Client: The target is an antibiotic biosynthesis monooxygenase from Actinomycetes, or possibly one domain of it. Its site combines hydrophobic side chains on strands and helices with an acidic, glycine-rich stretch.

The target sequence: MVIVSGHLVVDPAAREDYLDGCRDVVRAARESPGCLDFALSADLLDPARINILELWESQAAVDSFRGDGVGEEQGAAIRSASVHEHDVATTRRLA

The starting nanobody: QGQLVESGGGLVQPGGSLRLSCADAGDTFSTYTMAWYRQAPGKERELVARITSGGSTRYADFVKGRFTISRDNAKSTLYLQMNSLKPEDTAMYYCARGALILGTLLVDYWGQGTRVTVSA

In silico complex, binder last:
């Protein structure tokens, strides 16, 4: 299982429009084979921050999705980014 | 730690052709989205073309079918075939690698660049 997590920093005034522009990518990802979850969220405290969380069954699944090149370019709004992949050895259910 | 090394730049006449190459010394080339950017004197660096790990390509509007981006994952090498070159194509050309996140290429590492000069 692969977790992709991190955040983007955008102009606070542009965050809502940026998230709206991502709706089609989020929908496509959630329909992609091997996607377990795909979420973007406005940060509760930082108005410039967008949180990213993705869960994928395998590295092959996430690579296939990225390889398809889905999504429109919105990079002009992004001030910075910090996003990492994590290879998950084990998972324990809490709820 | 990866290194990106560009080659193939040079001086060429208008209408001519060049083929740029970018070798990635790292082990993870096949997982990245690769791109060519260029920077002309006094201008900002701009995307020329990008190619995903799955072979999906996009080109800047100014390319207009004159350039072709390609990759050879077995050789960890990115290419840019440039045909019908114009004086406005004169720039430093940079190889870049990164991830396509939400439709945007987030560049992780830049090469040093190779110079292309198109002059009569």
């Amino acid at each position: 299982m692969v977790i992709v997590s991190g955040h983007l920093v955008v102009d606070p005034a542009a965050r809502e429009d940026y998230l709206d522009g991502c709706r089609d990518v989020v929908r496509a990802a959630r329909e992609s084979p091997g996607c377990l979850d795909f979420a973007l969220s406005a940060d509760l405290l930082d108005p410039a921050r967008i949180n990213i969380l993705e869960l994928w069954e395998s590295q092959a699944a996430v690579d296939s999705f990225r390889g398809d090149g889905v999504g429109e370019e919105q990079g002009a709004a992004i001030r910075s980014a910090s996003v990492h992949e994590h290879d998950v050895a084990t998972t324990r259910r809490l709820a | 730690q990866g290194q990106l090394v560009e080659s193939g730049g040079g001086l060429v006449q208008p209408g001519g052709s060049l083929r740029l190459s970018c070798a990635d010394a790292g082990d993870t080339f096949s997982t990245y989205t690769m791109a060519w950017y260029r920077q002309a004197p006094g201008k900002e660096r701009e995307l020329v073309a990008r190619i995903t790990s799955g072979g999906s390509t996009r080109y800047a509007d100014f390319v207009k079918g004159r350039f072709t981006i390609s990759r050879d994952n077995a050789k960890s090498t990115l290419y840019l075939q440039m045909n019908s070159l114009k004086p406005e194509d004169t720039a430093m050309y940079y190889c870049a690698r990164g991830a396509l996140i939400l439709g945007t290429l987030l560049v992780d590492y830049w090469g040093q660049g190779t110079r292309v000069t198109v002059s009569a």

How do they meet?

Consultant: Every structure and every verdict on binding here comes from computation, not experiment. Numbering runs sequentially along each chain, with no antibody scheme.

In the binder's CDR2 loop, Thr52 and Arg58 hydrogen-bond to the backbone of target Gly67 and Gly71, respectively. In its CDR3 loop, Leu100 rests on target Gly69, Leu102 on Cys22, Phe38 and Leu40, and Leu106 on Ala81. Binder Thr104 lies against target Glu73, Gly75 and Ile78.

Client: What does the opening replacement, T104F, do?

Consultant: It ranks far lower, so the start remains the working design. Besides packing, binder Thr104 hydrogen-bonds to the backbone of target Gln74 and Gly75. Phenylalanine has no hydroxyl and may be too bulky here, but it yields no reliable model of the complex in which to check that.

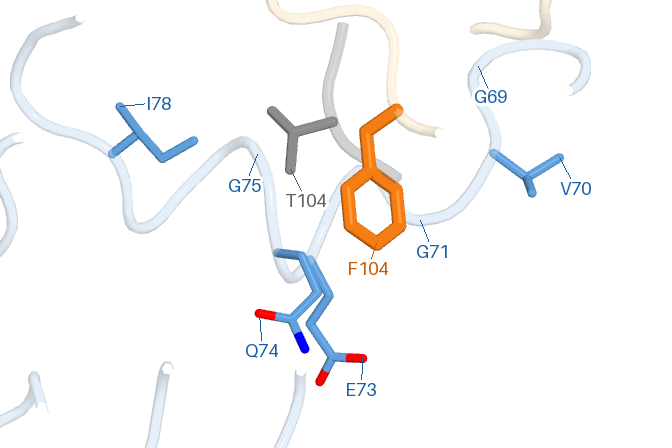
T104F near target Glu73, Gln74, Gly75 and Ile78, with the old side chain gray, the new one orange and target residues blue. Dashes in these pictures mark polar contacts in a single prediction; only those that persist from model to model count as bonds in the text.

Client: And G54Y, in CDR2?

Consultant: That ranks lower and is dropped. Binder Gly54 only grazes target Gly67, whereas tyrosine leans on Asp63 and the nanobody shifts. Binder Ile101 gains target Val83, but Thr52 loses its hold on target Gly67, and Arg58 moves its bond from the backbone of target Gly71 to that of Asp68. The ring seems to cost more than it adds.

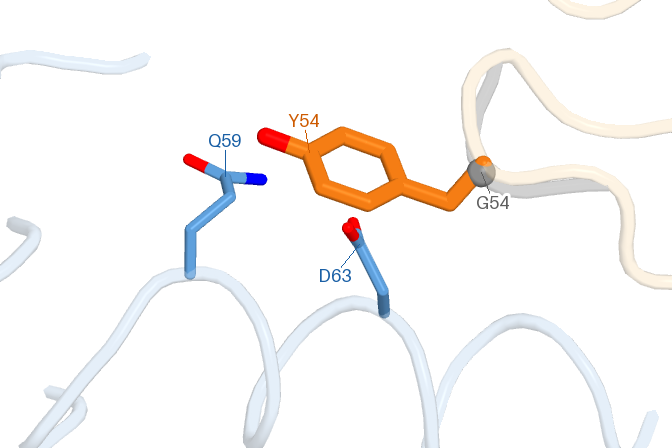
G54Y beside target Gln59 and Asp63, with the old binder laid onto the new pose.

Client: What about S53N, next door?

Consultant: It ranks higher and becomes the working design. Binder Ser53 just brushes target Asp63 and Gly67, while asparagine hydrogen-bonds to the Asp63 backbone. Its amide probably spans a gap that the shorter serine cannot.

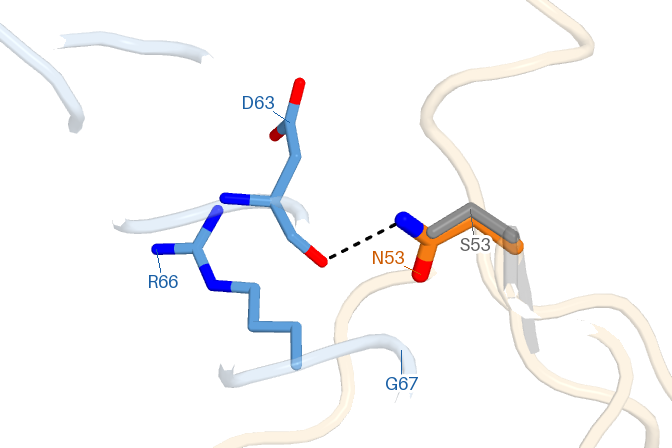
S53N with target Asp63, Arg66 and Gly67.

Client: With Asn53 in place, how does T104I fare?

Consultant: The design ranks far lower, and threonine stays. Binder Thr104 sits against target Glu73 and Ile78, but the isoleucine variant cannot be placed with confidence. Both side chains branch close to the backbone, so I infer that threonine's hydroxyl or smaller size matters.

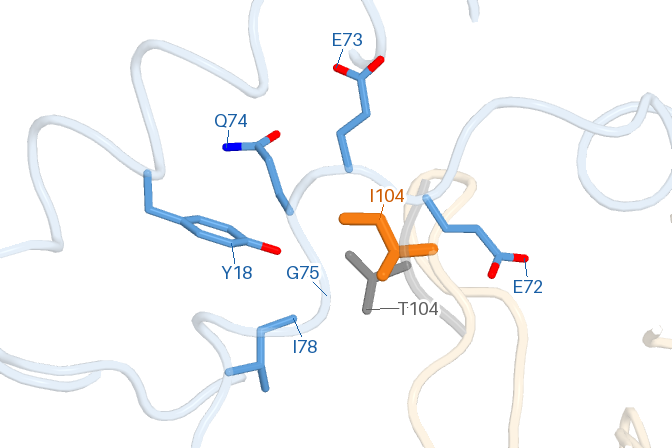
T104I among target Tyr18, Glu73, Gln74 and Ile78.

Client: The next round is N53D.

Consultant: Aspartate ranks lower and is not kept. The bond from binder Asn53 to the target's Asp63 backbone disappears, leaving only glancing contact with Asp63 and Gly67. Elsewhere, binder Arg50 bonds to the backbone of target Gly69, and Leu102 reaches target Val25 and Ile52, without making up the difference. A likely cause is that charged aspartate has no hydrogen to donate to a backbone carbonyl.

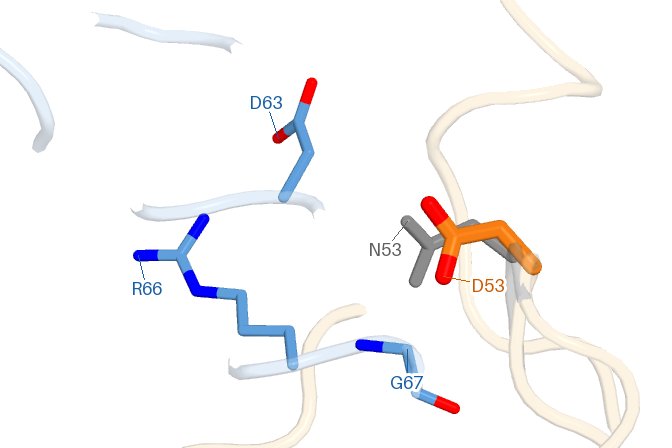
N53D beside target Asp63, Arg66 and Gly67.

Client: What happens with I101W, in CDR3?

Consultant: It ranks far below the working design, which keeps isoleucine. Binder Ile101 makes only slight contact with target Ile52 and Arg66, yet tryptophan gives no trustworthy arrangement of the two chains. Light contact may not mean there is room for a large, rigid ring.

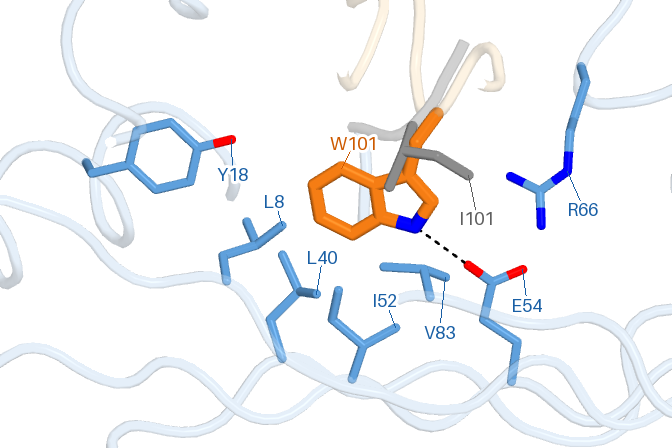
I101W near target Ile52, Glu54, Arg66 and Val83.

Client: And N53E?

Consultant: A lower rank, so asparagine remains. Glutamate lies against target Gly67 but gives up the bond to the Asp63 backbone. Like aspartate, it lacks a donor and brings negative charge to an acidic region, and extra length apparently does not compensate.

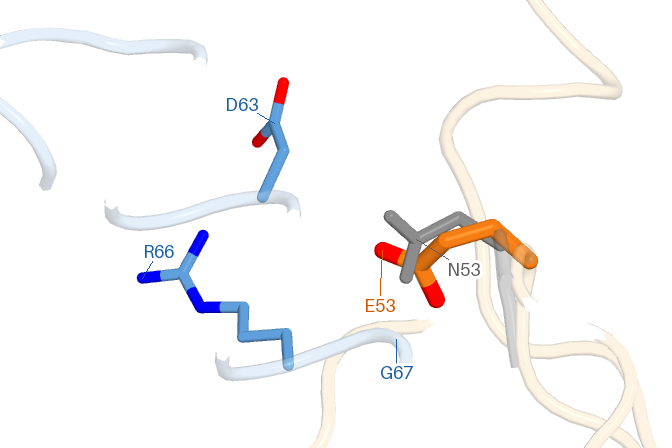
N53E with target Asp63, Arg66 and Gly67.

Client: How does L102I compare?

Consultant: It ranks lower and is set aside. Isoleucine keeps target Phe38 and Leu40 but trades Cys22 for Ile52. Target Glu72 gains a salt bridge with binder Arg50 and packing from Arg58, and binder Ile101 meets target Val83. However, binder Arg58 loses its bond to target Gly71, while Leu100 and Thr104 come away from target Gly69 and Glu73. Moving one branch seems to disturb the fit well beyond this hydrophobic patch.

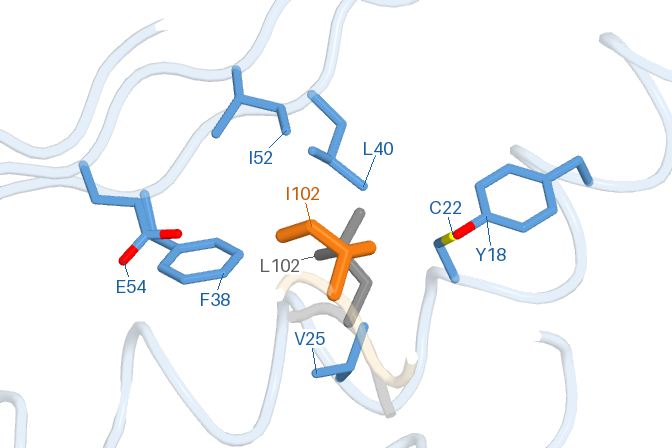
L102I among target Cys22, Phe38, Leu40 and Ile52.

Client: And L102V, at the same position?

Consultant: Valine ranks higher, joining Asn53 in the working design. It retains leucine's contacts with target Cys22, Phe38 and Leu40 and adds Val25. Binder Arg50 also bonds to the backbone of target Gly69, and binder Ile101 reaches target Val83. Since isoleucine branches the same way, valine's compactness is the likelier advantage, perhaps letting the loop settle more closely.

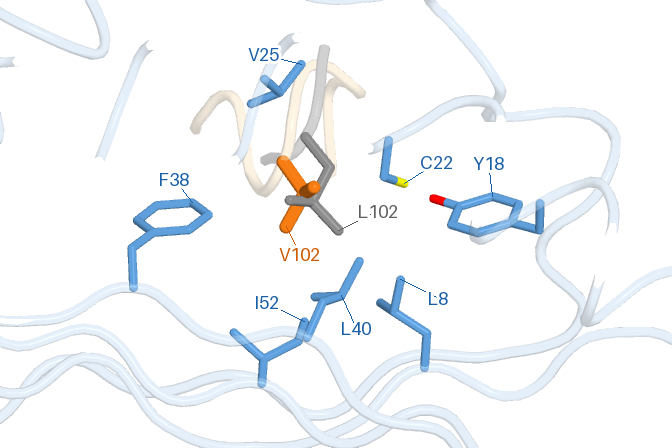
L102V among target Cys22, Val25, Phe38 and Leu40.

Client: Further along CDR3, what does L106I do?

Consultant: The rank is essentially unchanged, and leucine is retained. Either side chain rests on target Ala81, suggesting that this contact is not very sensitive to branching.

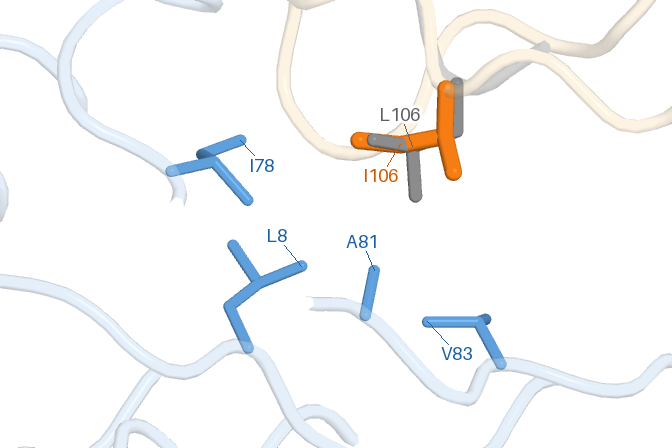
L106I near target Ile78, Ala81 and Val83.

Client: What comes of N53R?

Consultant: It ranks far lower and is discarded. In the working design, binder Asn53 now bonds to the backbone of both target Asp63 and Gly67. Arginine instead packs against Asp63 and forms salt bridges with it and target Glu85, but approaches the target's positive Arg66. Binder Ser56 takes over target Gly67 from Thr52, and binder Leu106 gains target Ile78, while binder Arg50 loses its bond to target Gly69. Repulsion and the rearranged backbone bonds plausibly outweigh the salt bridges.

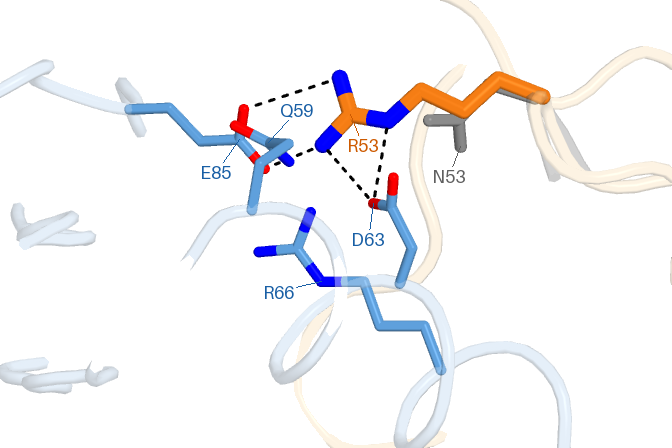
N53R near target Asp63, Arg66 and Glu85, with the old binder laid onto the new pose.

Client: And R58K, also in CDR2?

Consultant: The two rank about level, so arginine stays. Binder Arg58 bonds to the backbone of target Gly69 and Gly71, and lysine keeps only the Gly71 link. Another long, positive donor appears to be enough.

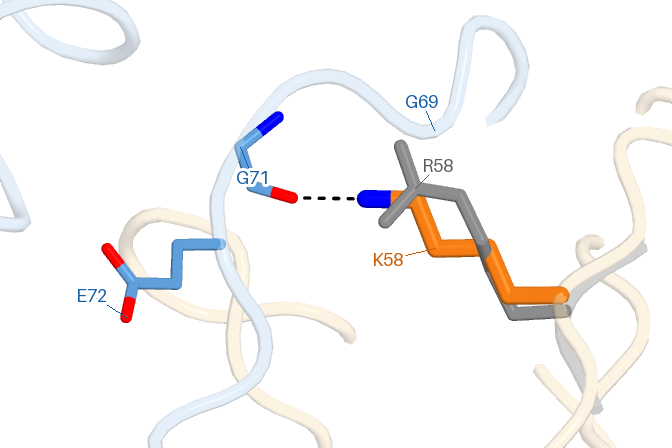
R58K beside target Gly69, Gly71 and Glu72.

Client: How does the round with I101M go?

Consultant: Methionine ranks lower and is not carried forward. Both side chains contact target Val83, so the contacts do not explain the difference.

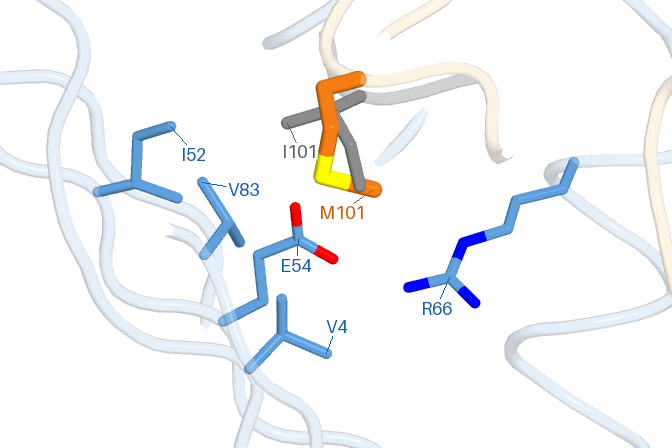
I101M near target Ile52, Arg66 and Val83.

Client: What about T104Q?

Consultant: This replacement ranks lower, leaving threonine in place. Glutamine preserves the packing against target Glu73 and Ile78 but loses threonine's bond to the Gln74 backbone. Its polar group may sit too far out.

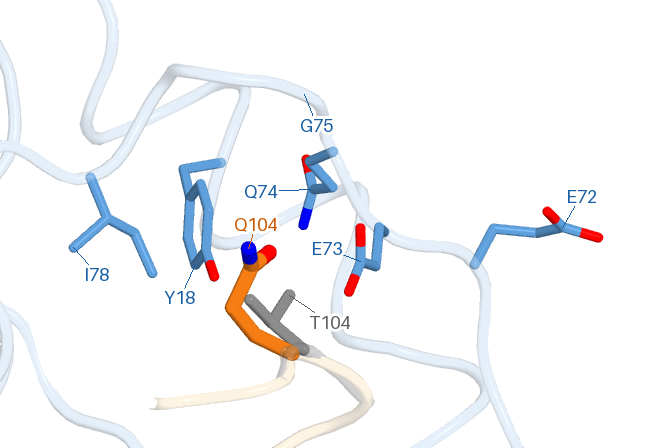
T104Q with target Glu73, Gln74 and Ile78.

Client: And the shorter amide, T104N?

Consultant: It also ranks lower than the working design and is dropped. Asparagine keeps the bond to target Gln74, adds bonds to Tyr18 and the Gly75 backbone, and nestles against Gln74, Gly75 and Ile78. But it leaves target Glu73, which also loses its bond to the backbone of binder Leu105. The new hydrogen bonds apparently do not repay that loss.

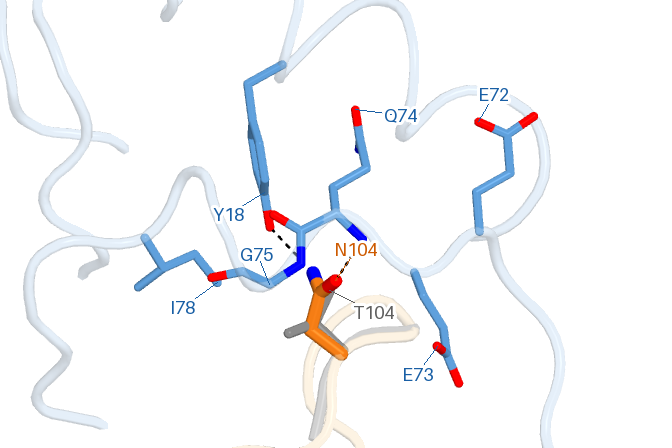
T104N among target Tyr18, Glu73, Gln74 and Gly75.

Client: What does N53D do now that the binder carries Val102?

Consultant: Again it ranks lower, and asparagine stays. The bonds to the backbone of target Asp63 and Gly67 give way to faint contact with those residues and Arg66. The same result in both backgrounds supports the idea that the amide donor matters.

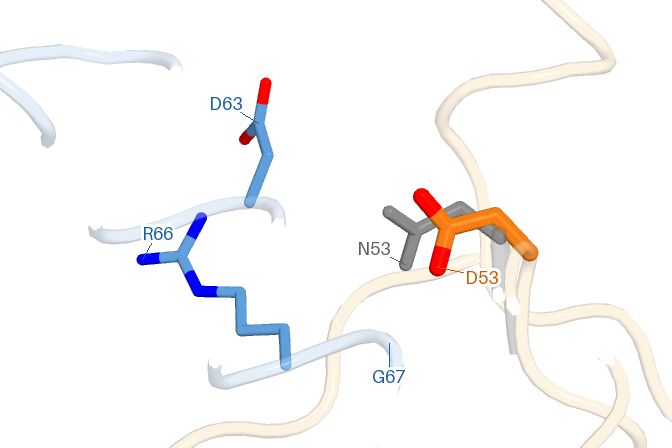
N53D alongside target Asp63, Arg66 and Gly67.

Client: Which design comes out best overall?

Consultant: The one carrying S53N and L102V. It ranks far higher than the start, though its predicted interface is only moderately confident and real binding is unknown.

Its sequence: QGQLVESGGGLVQPGGSLRLSCADAGDTFSTYTMAWYRQAPGKERELVARITNGGSTRYADFVKGRFTISRDNAKSTLYLQMNSLKPEDTAMYYCARGALIVGTLLVDYWGQGTRVTVSA

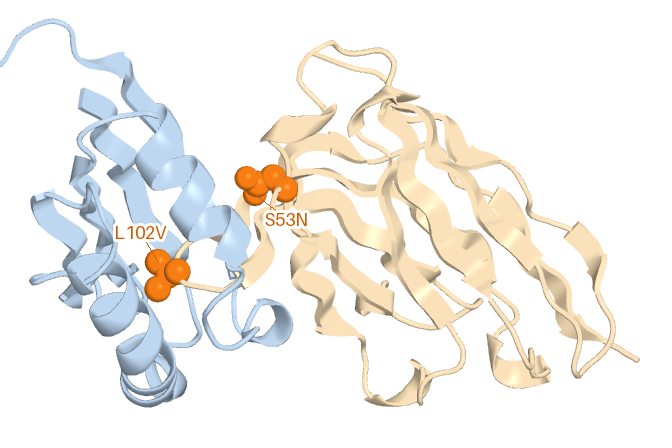
The whole final complex, with the target pale blue, the binder pale orange and the S53N and L102V side chains as orange spheres.

Client: So what does this target want from a binder?

Consultant: The predictions favor hydrogen bonds to the target's backbone from Asp63 to Gly71, supplied by binder Arg50, Thr52, Asn53 and Arg58. Position 53 does best with a short, neutral amide, while 58 accepts lysine too.

In CDR3, they favor compact Val102 against target Cys22, Val25, Phe38 and Leu40. Around it, binder Leu100 covers target Gly69, Ile101 meets target Val83, and leucine or isoleucine at 106 covers target Ala81. The binder's small, hydroxyl-bearing Thr104 bonds to the target's Gln74 backbone and, with Leu105 and framework Leu47, holds target Glu73.

They disfavor charge at binder position 53, aromatic bulk at 54, 101 or 104, methionine at 101, isoleucine at 102 or 104, and amides at 104. An added salt bridge or hydrogen bond is not expected to improve binding reliably when it displaces the contacts already there.